Researcher: The target is a DUF507 domain-containing protein from unclassified Nitrospirota.

Target sequence: MKLSKERISFISKELVNKLIERKYVEPLIPKEQFVSRFEHIITDELMLEDKINQEVKELLKVYEKEIDKGDIDYSKMFNMIKNKLIKERGVVL

Starting nanobody, numbered sequentially: QVQLQESGGGLVQAGGSLRLSCAASGTTVSTNPMGWYRQAPGKQREWVAGIFSSGSTYYADFVKGRFTISRDNAKNTVFLQMNSLKPEDTAVYYCNRLLPDIPGIDLPWGKGTQVTVSS

Computed backbone of the complex, before any changes:
């Protein structure tokens, strides 16, 4: 699920090129600096989601026996726990 | 078989500080996500703070930087440092593993520790 650095760089370059091509932005700074800013934004968002997913997996492991006794779908429980964590933290994904 | 013993509550003036402790047995605080909860009279128990095995910490919005959760793995103990206390913080405080209200889960609660903040 994690995008590679090369993929992130490609997406960021295409976004910056399209924004300039369609005249949504007038670059007052070098194009490479715009690209770098998008790369950081995308990377930060992906790292946040990865961390949340790891914390959900930790909670699923902690409660494994209780979940097994309740015969609860692990995928459904994963999403429920993830949604609770997102809501409690006020995070937008 | 999990047992939780909260302590450190008391009466304190608004603006004051308290440090709550939670001695745990039957669970290991270093490998199990732990949290603090509170319950004021006539209200439902609400989450306050949490700490994951990685050491990452999280707080409810109403904390606004006033509380700090921590742990001592050698003593199997979780702490809540409470600063800048307000009368609205008056409640019984509990610790537990995180998300004890997952459907199909019925985790035991300790007796809690009373925190009373006077104006």
């Amino acid at each position: 699920m994690k995008l590679s650095k090369e993929r992130i760089s490609f997406i960021s370059k295409e976004l910056v090129n399209k924004l300039i091509e369609r005249k949504y932005v007038e670059p007052l700074i070098p194009k490479e600096q715009f690209v770098s800013r998008f790369e950081h934004i995308i990377t930060d968002e992906l790292m946040l989601e990865d961390k949340i997913n790891q914390e959900v997996k930790e909670l699923l492991k902690v409660y494994e026996k209780e979940i097994d006794k309740g015969d609860i779908d692990y995928s459904k429980m994963f999403n429920m726990i993830k949604n609770k964590l997102i809501k409690e933290r006020g995070v937008v994904l | 078989q999990v047992q939780l013993q909260e302590s450190g509550g008391g009466l304190v003036q608004a603006g004051g500080s308290l440090r709550l402790s939670c001695a745990a047995s039957g669970t290991t605080v270093s490998t199990n996500p732990m949290g603090w909860y509170r319950q004021a009279p006539g209200k439902q128990r609400e989450w306050v703070a949490g700490i994951f095995s990685s050491g990452s910490t999280y707080y409810a919005d109403f904390v606004k930087g006033r509380f700090t959760i921590s742990r001592d793995n050698a003593k199997n103990t979780v702490f809540l440092q409470m600063n800048s206390l307000k009368p609205e913080d008056t409640a019984v405080y509990y610790c537990n593993r995180l998300l004890p209200d997952i459907p199909g889960i019925d985790l035991p609660w300790g007796k809690g520790t009373q925190v009373t903040v006077s104006s």

Modeller: All structures and binding outcomes here are computed predictions, with no measurements behind them.

Researcher: The binder's Tyr58, in CDR2, hydrogen-bonds to the target's Glu55 and lies against it and Arg89. Does Y58Q outperform the starting design, our reference?

Modeller: No, it is predicted to underperform, and no reliable pose emerges. Glutamine can hydrogen-bond, but probably cannot replace the ring's broad contact.

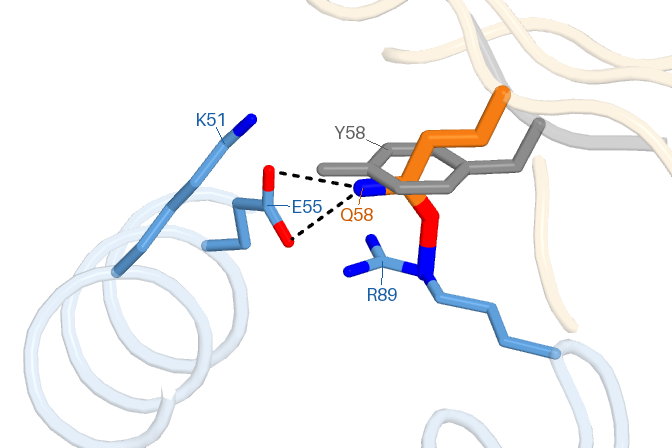
Y58Q near the target's Lys51, Glu55 and Arg89, with the old side chain gray, the new one orange and target residues blue. Here and below, any dashes link polar atoms that lie close in one sampled model; the text counts only contacts that most of the models share.

Researcher: In CDR3, the binder's Leu99 nestles against the target's Leu59, Ile81, Lys84 and Leu85. Is L99R worth synthesizing for tighter binding?

Modeller: Likely yes: it is predicted to bind better and becomes the reference. The pose shifts, with Arg99 against the target's Tyr63 and the binder's Pro100 reaching Leu59 and Tyr63. The binder's Arg97 loses its salt bridge to the target's Glu66. This mixed exchange doesn't clearly explain the gain.

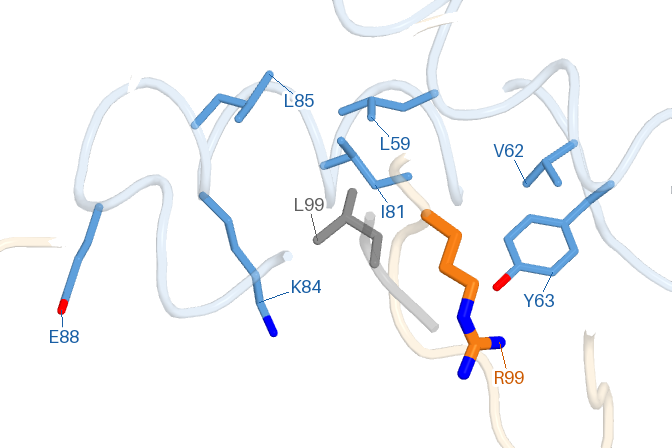
L99R with the target's Leu59, Tyr63, Ile81, Lys84 and Leu85.

Researcher: The binder's Pro33, in CDR1, now touches the target's Glu58. Is P33Y beneficial, detrimental or neutral?

Modeller: Beneficial in the model, so it joins L99R in the reference. Tyr33 covers the target's Glu58 and Leu59 and makes a backbone hydrogen bond to Glu58. The pose moves again, and the binder's Arg99 reaches the target's Leu59 and forms a salt bridge with Glu88. Both the added surface and that charge pairing plausibly help.

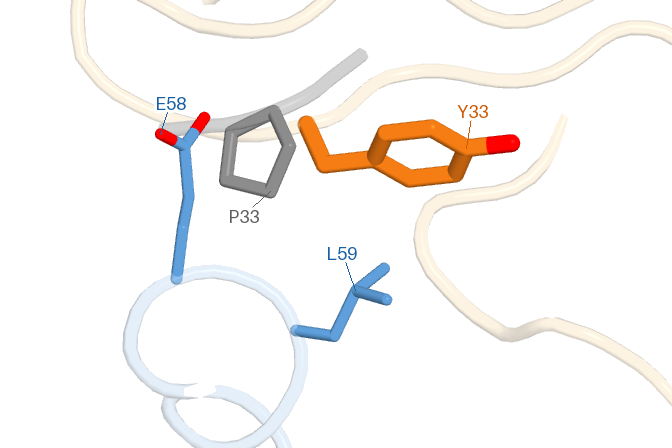
P33Y beside the target's Glu58 and Leu59.

Researcher: The binder's Ser53, in CDR2, hydrogen-bonds to the target's Glu58 through both backbone and side chain. Where does S53A land relative to the reference?

Modeller: On par in predicted binding, so serine stays. Alanine keeps the backbone bond, which suggests the hydroxyl is dispensable.

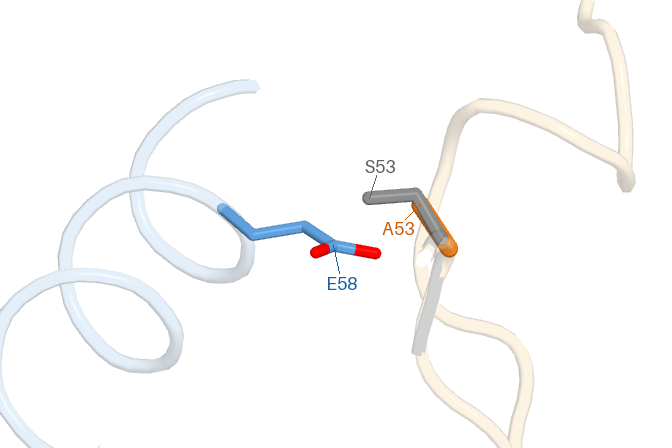
S53A beside the target's Glu58.

Researcher: The binder's Tyr58 now hydrogen-bonds to and rests on both Glu55 and Arg89 of the target. Would Y58W be a step backward?

Modeller: Yes, predicted binding worsens sharply, with no dependable pose. Tryptophan is bulkier and lacks the hydroxyl, so it probably cannot serve both charged partners.

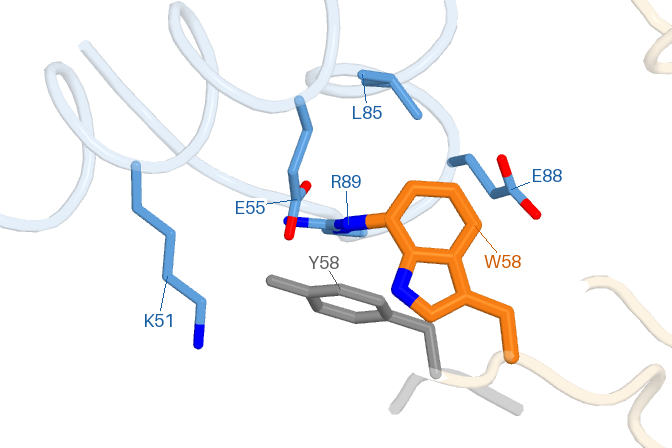
Y58W with the target's Glu55, Glu88 and Arg89.

Researcher: The binder's Phe52, in CDR2, lies across the target's Glu55, Glu58 and Leu59. Does F52W outperform the reference?

Modeller: No, it is predicted to fall far short, and its placement is uncertain. The double ring may be too large for this stretch of helix.

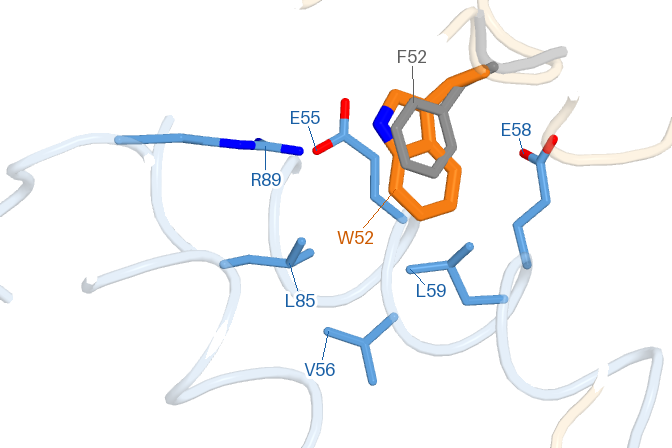
F52W laid onto the earlier pose, near the target's Glu55, Glu58 and Leu59.

Researcher: The binder's Ile105, in CDR3, contacts the target's Tyr63 and Glu66. Is I105M worth making?

Modeller: No, it probably binds much worse; the model finds no convincing pose. Methionine is also hydrophobic, but its flexible, unbranched chain may support the loop less well.

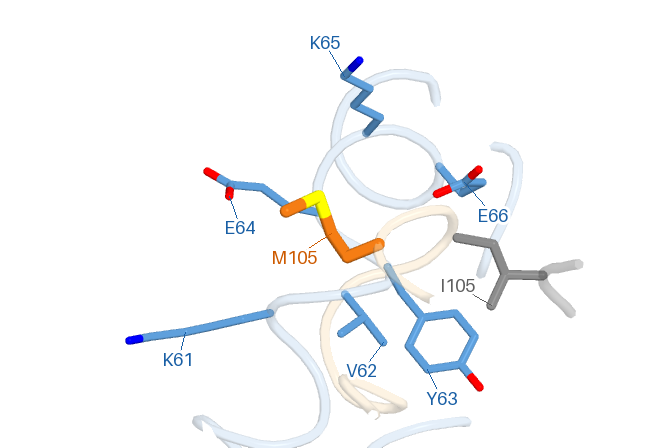
I105M laid onto the earlier pose, near the target's Tyr63 and Glu66.

Researcher: Next door, the binder's Gly104 only grazes the target's Ile72. Which label fits G104S?

Modeller: Detrimental, strongly so in the prediction, and without a trustworthy pose. So faint a contact doesn't explain that. Perhaps the loop needs a backbone turn that glycine makes most easily.

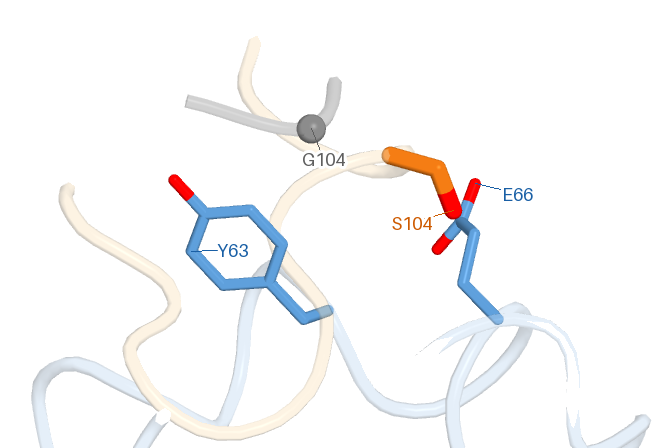
G104S laid onto the earlier pose, near the target's Tyr63 and Glu66.

Researcher: The binder's Tyr33 covers the target's Glu58 and Leu59, with a backbone bond to Glu58. Where does Y33S land?

Modeller: Below the reference in predicted binding. Serine just brushes Glu58, the pose shifts, and the binder's Arg99 loses its salt bridge to the target's Glu88. The ring seems to help hold that arrangement.

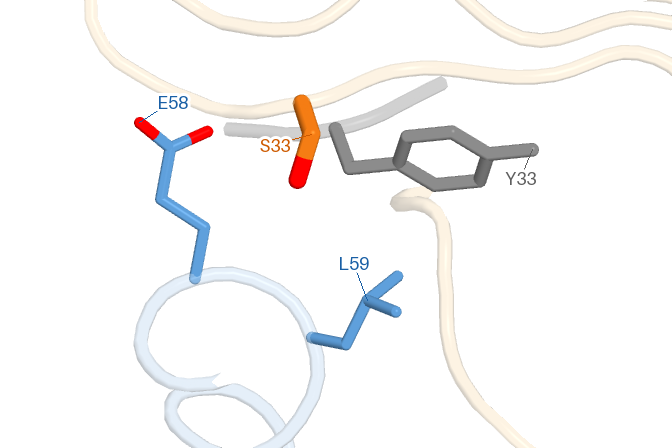
Y33S beside the target's Glu58 and Leu59.

Researcher: The binder's Leu107, in CDR3, rests on the target's Val62. Would L107W be a step backward?

Modeller: No, the prediction is more like standing still, and leucine stays. Tryptophan touches the same Val62, so its extra bulk apparently finds nothing useful.

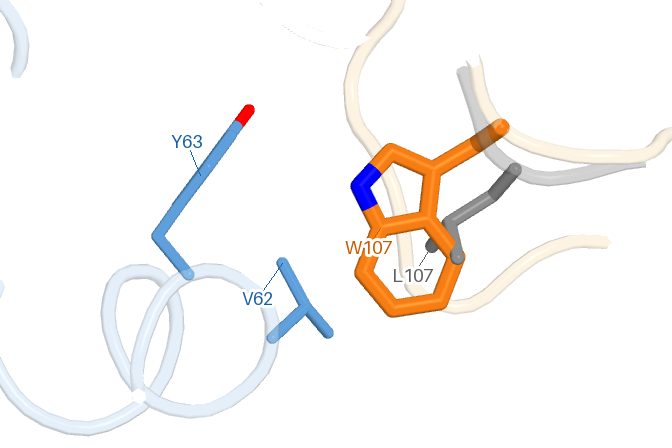
L107W with the target's Val62 and Tyr63.

Researcher: Back to the binder's Ser53 and its hydrogen bonds to the target's Glu58. Does S53D outperform the reference?

Modeller: No, it is predicted to underperform badly, with no credible pose. Aspartate adds bulk and a negative charge beside a glutamate, which likely repels it.

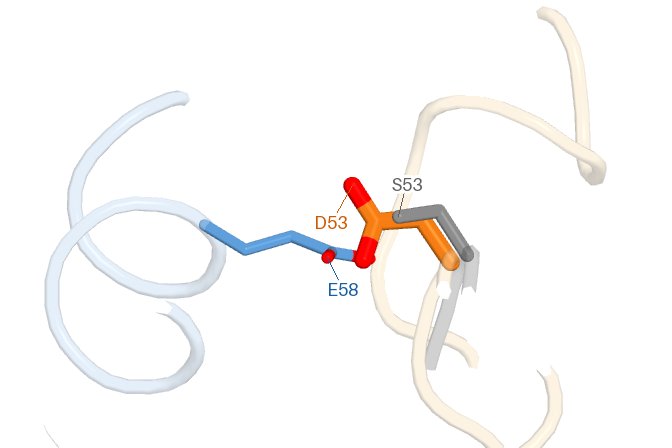
S53D laid onto the earlier pose, beside the target's Glu58.

Researcher: The binder's Pro103, in CDR3, sits against the target's Met80. Is P103F worth synthesizing?

Modeller: No, it is expected to bind far worse. The pose shifts and phenylalanine finds no lasting contact, while the binder's Ile102 and Leu107 leave the target's Tyr63 and Val62, respectively. Proline's rigidity may be what shapes this loop.

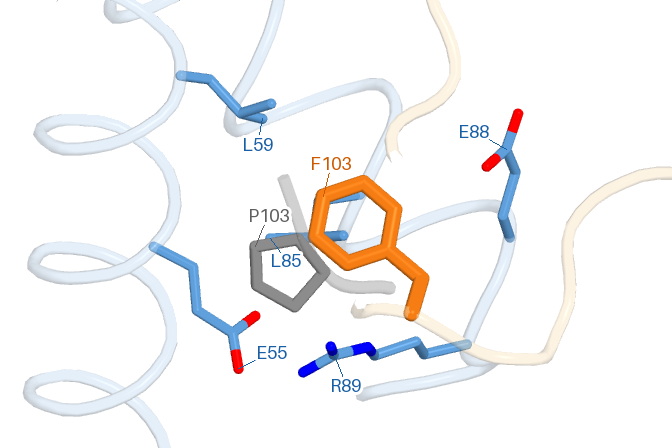
P103F with the old binder laid onto the new pose, showing the target's Glu55, Leu59, Leu85, Glu88 and Arg89.

Researcher: How would you label S53L, which also replaces the binder's serine bonded to the target's Glu58?

Modeller: Detrimental, by a wide predicted margin, and no pose is well supported. Since alanine is tolerated, the missing hydroxyl is an unlikely cause. Leucine probably crowds the backbone's approach to Glu58.

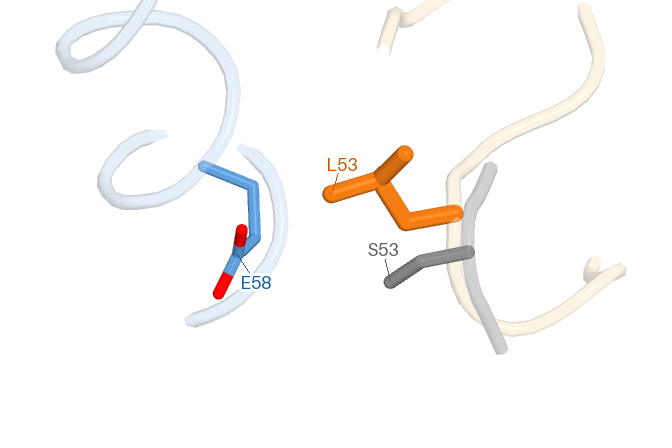
S53L beside the target's Glu58.

Researcher: Where does I105V land, given that the binder's isoleucine leans on the target's Tyr63 and Glu66?

Modeller: On par, by the prediction, so isoleucine stays. Valine keeps both contacts. Like isoleucine and unlike methionine, it branches next to the backbone, which may be what matters here.

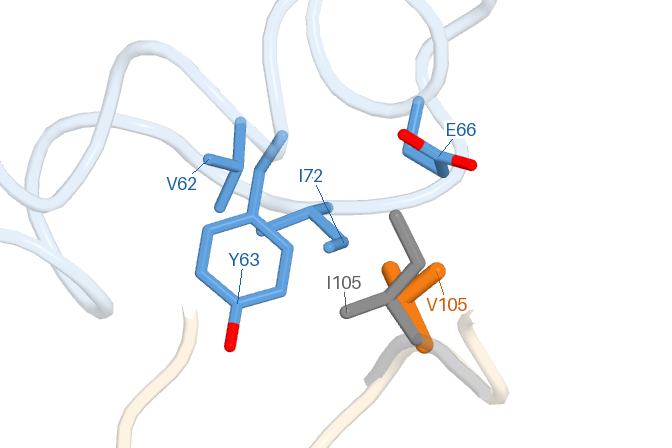
I105V with the target's Tyr63, Glu66 and Ile72.

Researcher: Y58F removes just the hydroxyl from the binder's tyrosine, which bonds to the target's Glu55 and Arg89. Would that be a step backward?

Modeller: Yes, a large one in the model, leaving no reliable pose. This points to the hydroxyl as crucial. Given the glutamine and tryptophan results, the site seems to need that group held on that ring.

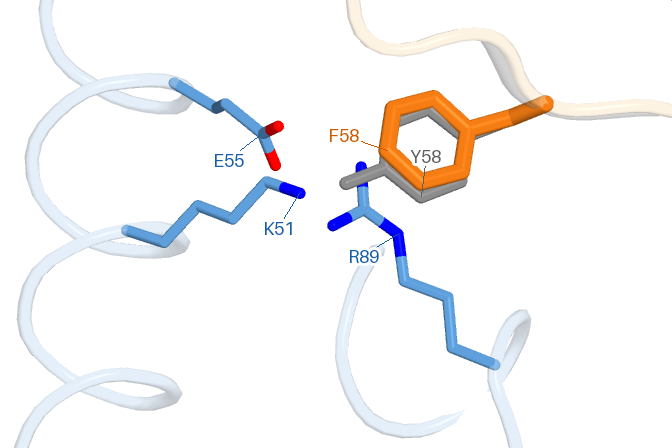
Y58F laid onto the earlier pose, near the target's Lys51, Glu55 and Arg89.

Researcher: The binder's Thr31, in CDR1, makes a backbone hydrogen bond to the target's Lys61. Does T31S outperform the reference?

Modeller: No, they are predicted to perform alike, and threonine stays. The bond survives, presumably because it doesn't depend on the lost methyl group.

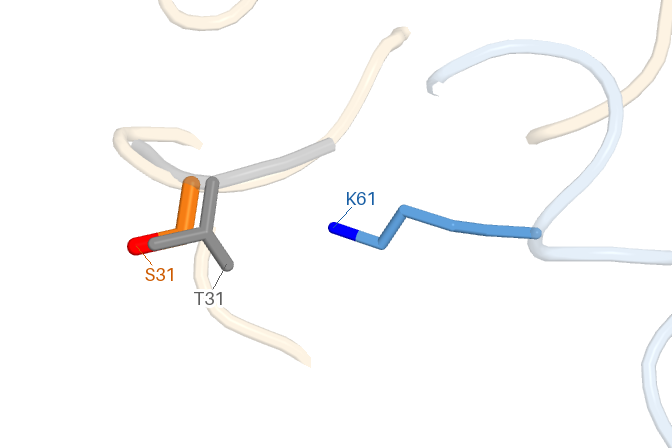
T31S beside the target's Lys61.

Researcher: The binder's Leu98, in CDR3, presses on the target's Tyr63. Is L98G worth making?

Modeller: Likely yes: predicted binding improves, and it enters the reference. Glycine only skims the target's Leu59 and Val62, while the binder's Ile102 trades the target's Tyr63 for Lys84. Removing the side chain may let the loop settle better, though the contacts alone don't establish that.

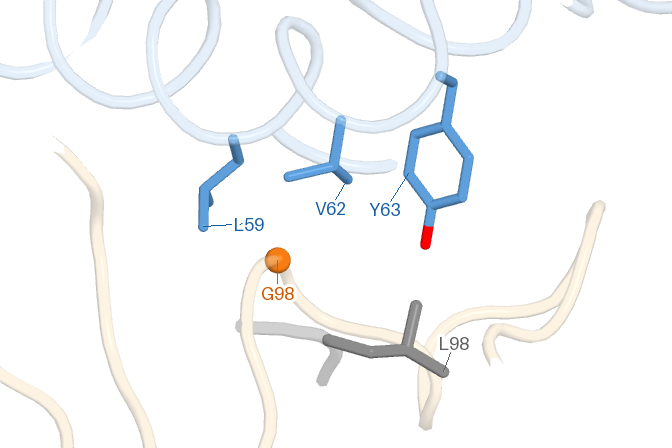
L98G with the target's Leu59, Val62 and Tyr63.

Researcher: The binder's Leu107 now touches both Val62 and Tyr63 of the target. What label does L107V get?

Modeller: Neutral in the prediction, so it isn't kept. Valine holds on to Tyr63 alone. With tryptophan also tolerated earlier, size seems to matter little here.

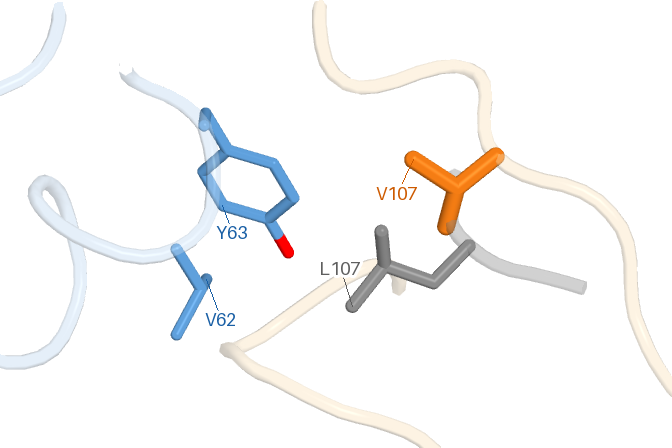
L107V with the target's Val62 and Tyr63.

Researcher: The binder's Phe52 still spans the target's Glu55, Glu58 and Leu59. Where does F52R land?

Modeller: Far below the reference in predicted binding, with no convincing pose. The nearby glutamates might attract arginine, but, like tryptophan, it probably fits this surface less well than a phenyl ring.

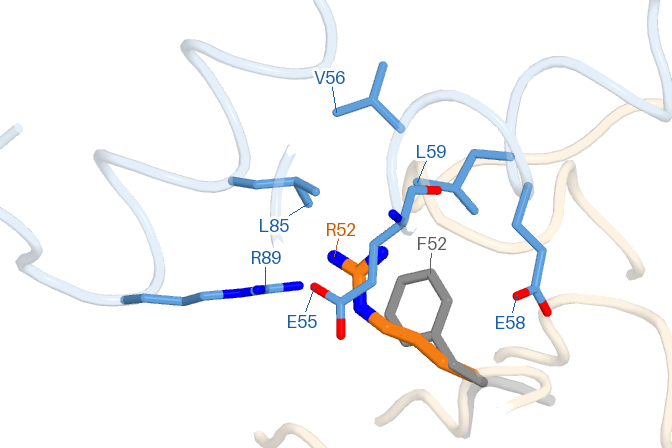
F52R laid onto the earlier pose, near the target's Glu55, Glu58 and Leu59.

Researcher: Which design is best overall?

Modeller: P33Y+L98G+L99R, which is predicted to bind far better than the start, with moderate confidence in its interface.

Final sequence: QVQLQESGGGLVQAGGSLRLSCAASGTTVSTNYMGWYRQAPGKQREWVAGIFSSGSTYYADFVKGRFTISRDNAKNTVFLQMNSLKPEDTAVYYCNRGRPDIPGIDLPWGKGTQVTVSS

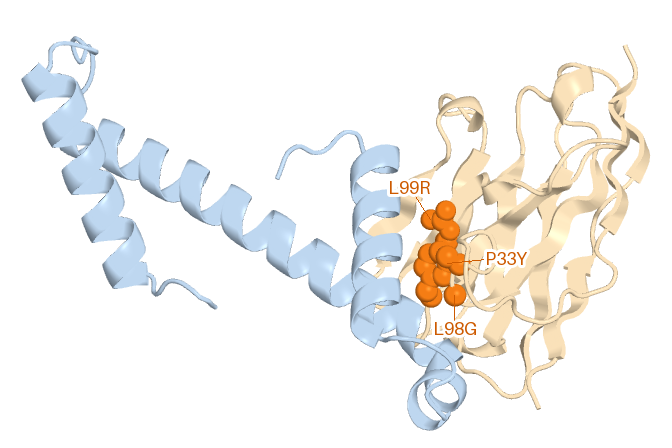
The final complex, with the target pale blue, the binder pale orange and side chains that differ from the start as orange spheres.

Researcher: What does this target want from a binder?

Modeller: The predictions favor three aromatic binder residues on its charged helical surface: Tyr58 bonding to the target's Glu55 and Arg89, Phe52 across Glu55, Glu58 and Leu59, and Tyr33 over Glu58 and Leu59. Binder position 53 should stay small, serine or alanine, probably so its backbone can reach the target's Glu58.

In the binder's CDR3, they favor glycine at 98 and 104, arginine at 99 paired with the target's Glu88, proline at 103 against Met80, and isoleucine or valine at 105 against Tyr63 and Glu66. Binder positions 31 and 107 tolerate the mutations tried.

They argue against bulk or negative charge at binder position 53, against loss of the ring at 33 or the hydroxyl at 58, and against swaps that merely look conservative, such as F52W and I105M.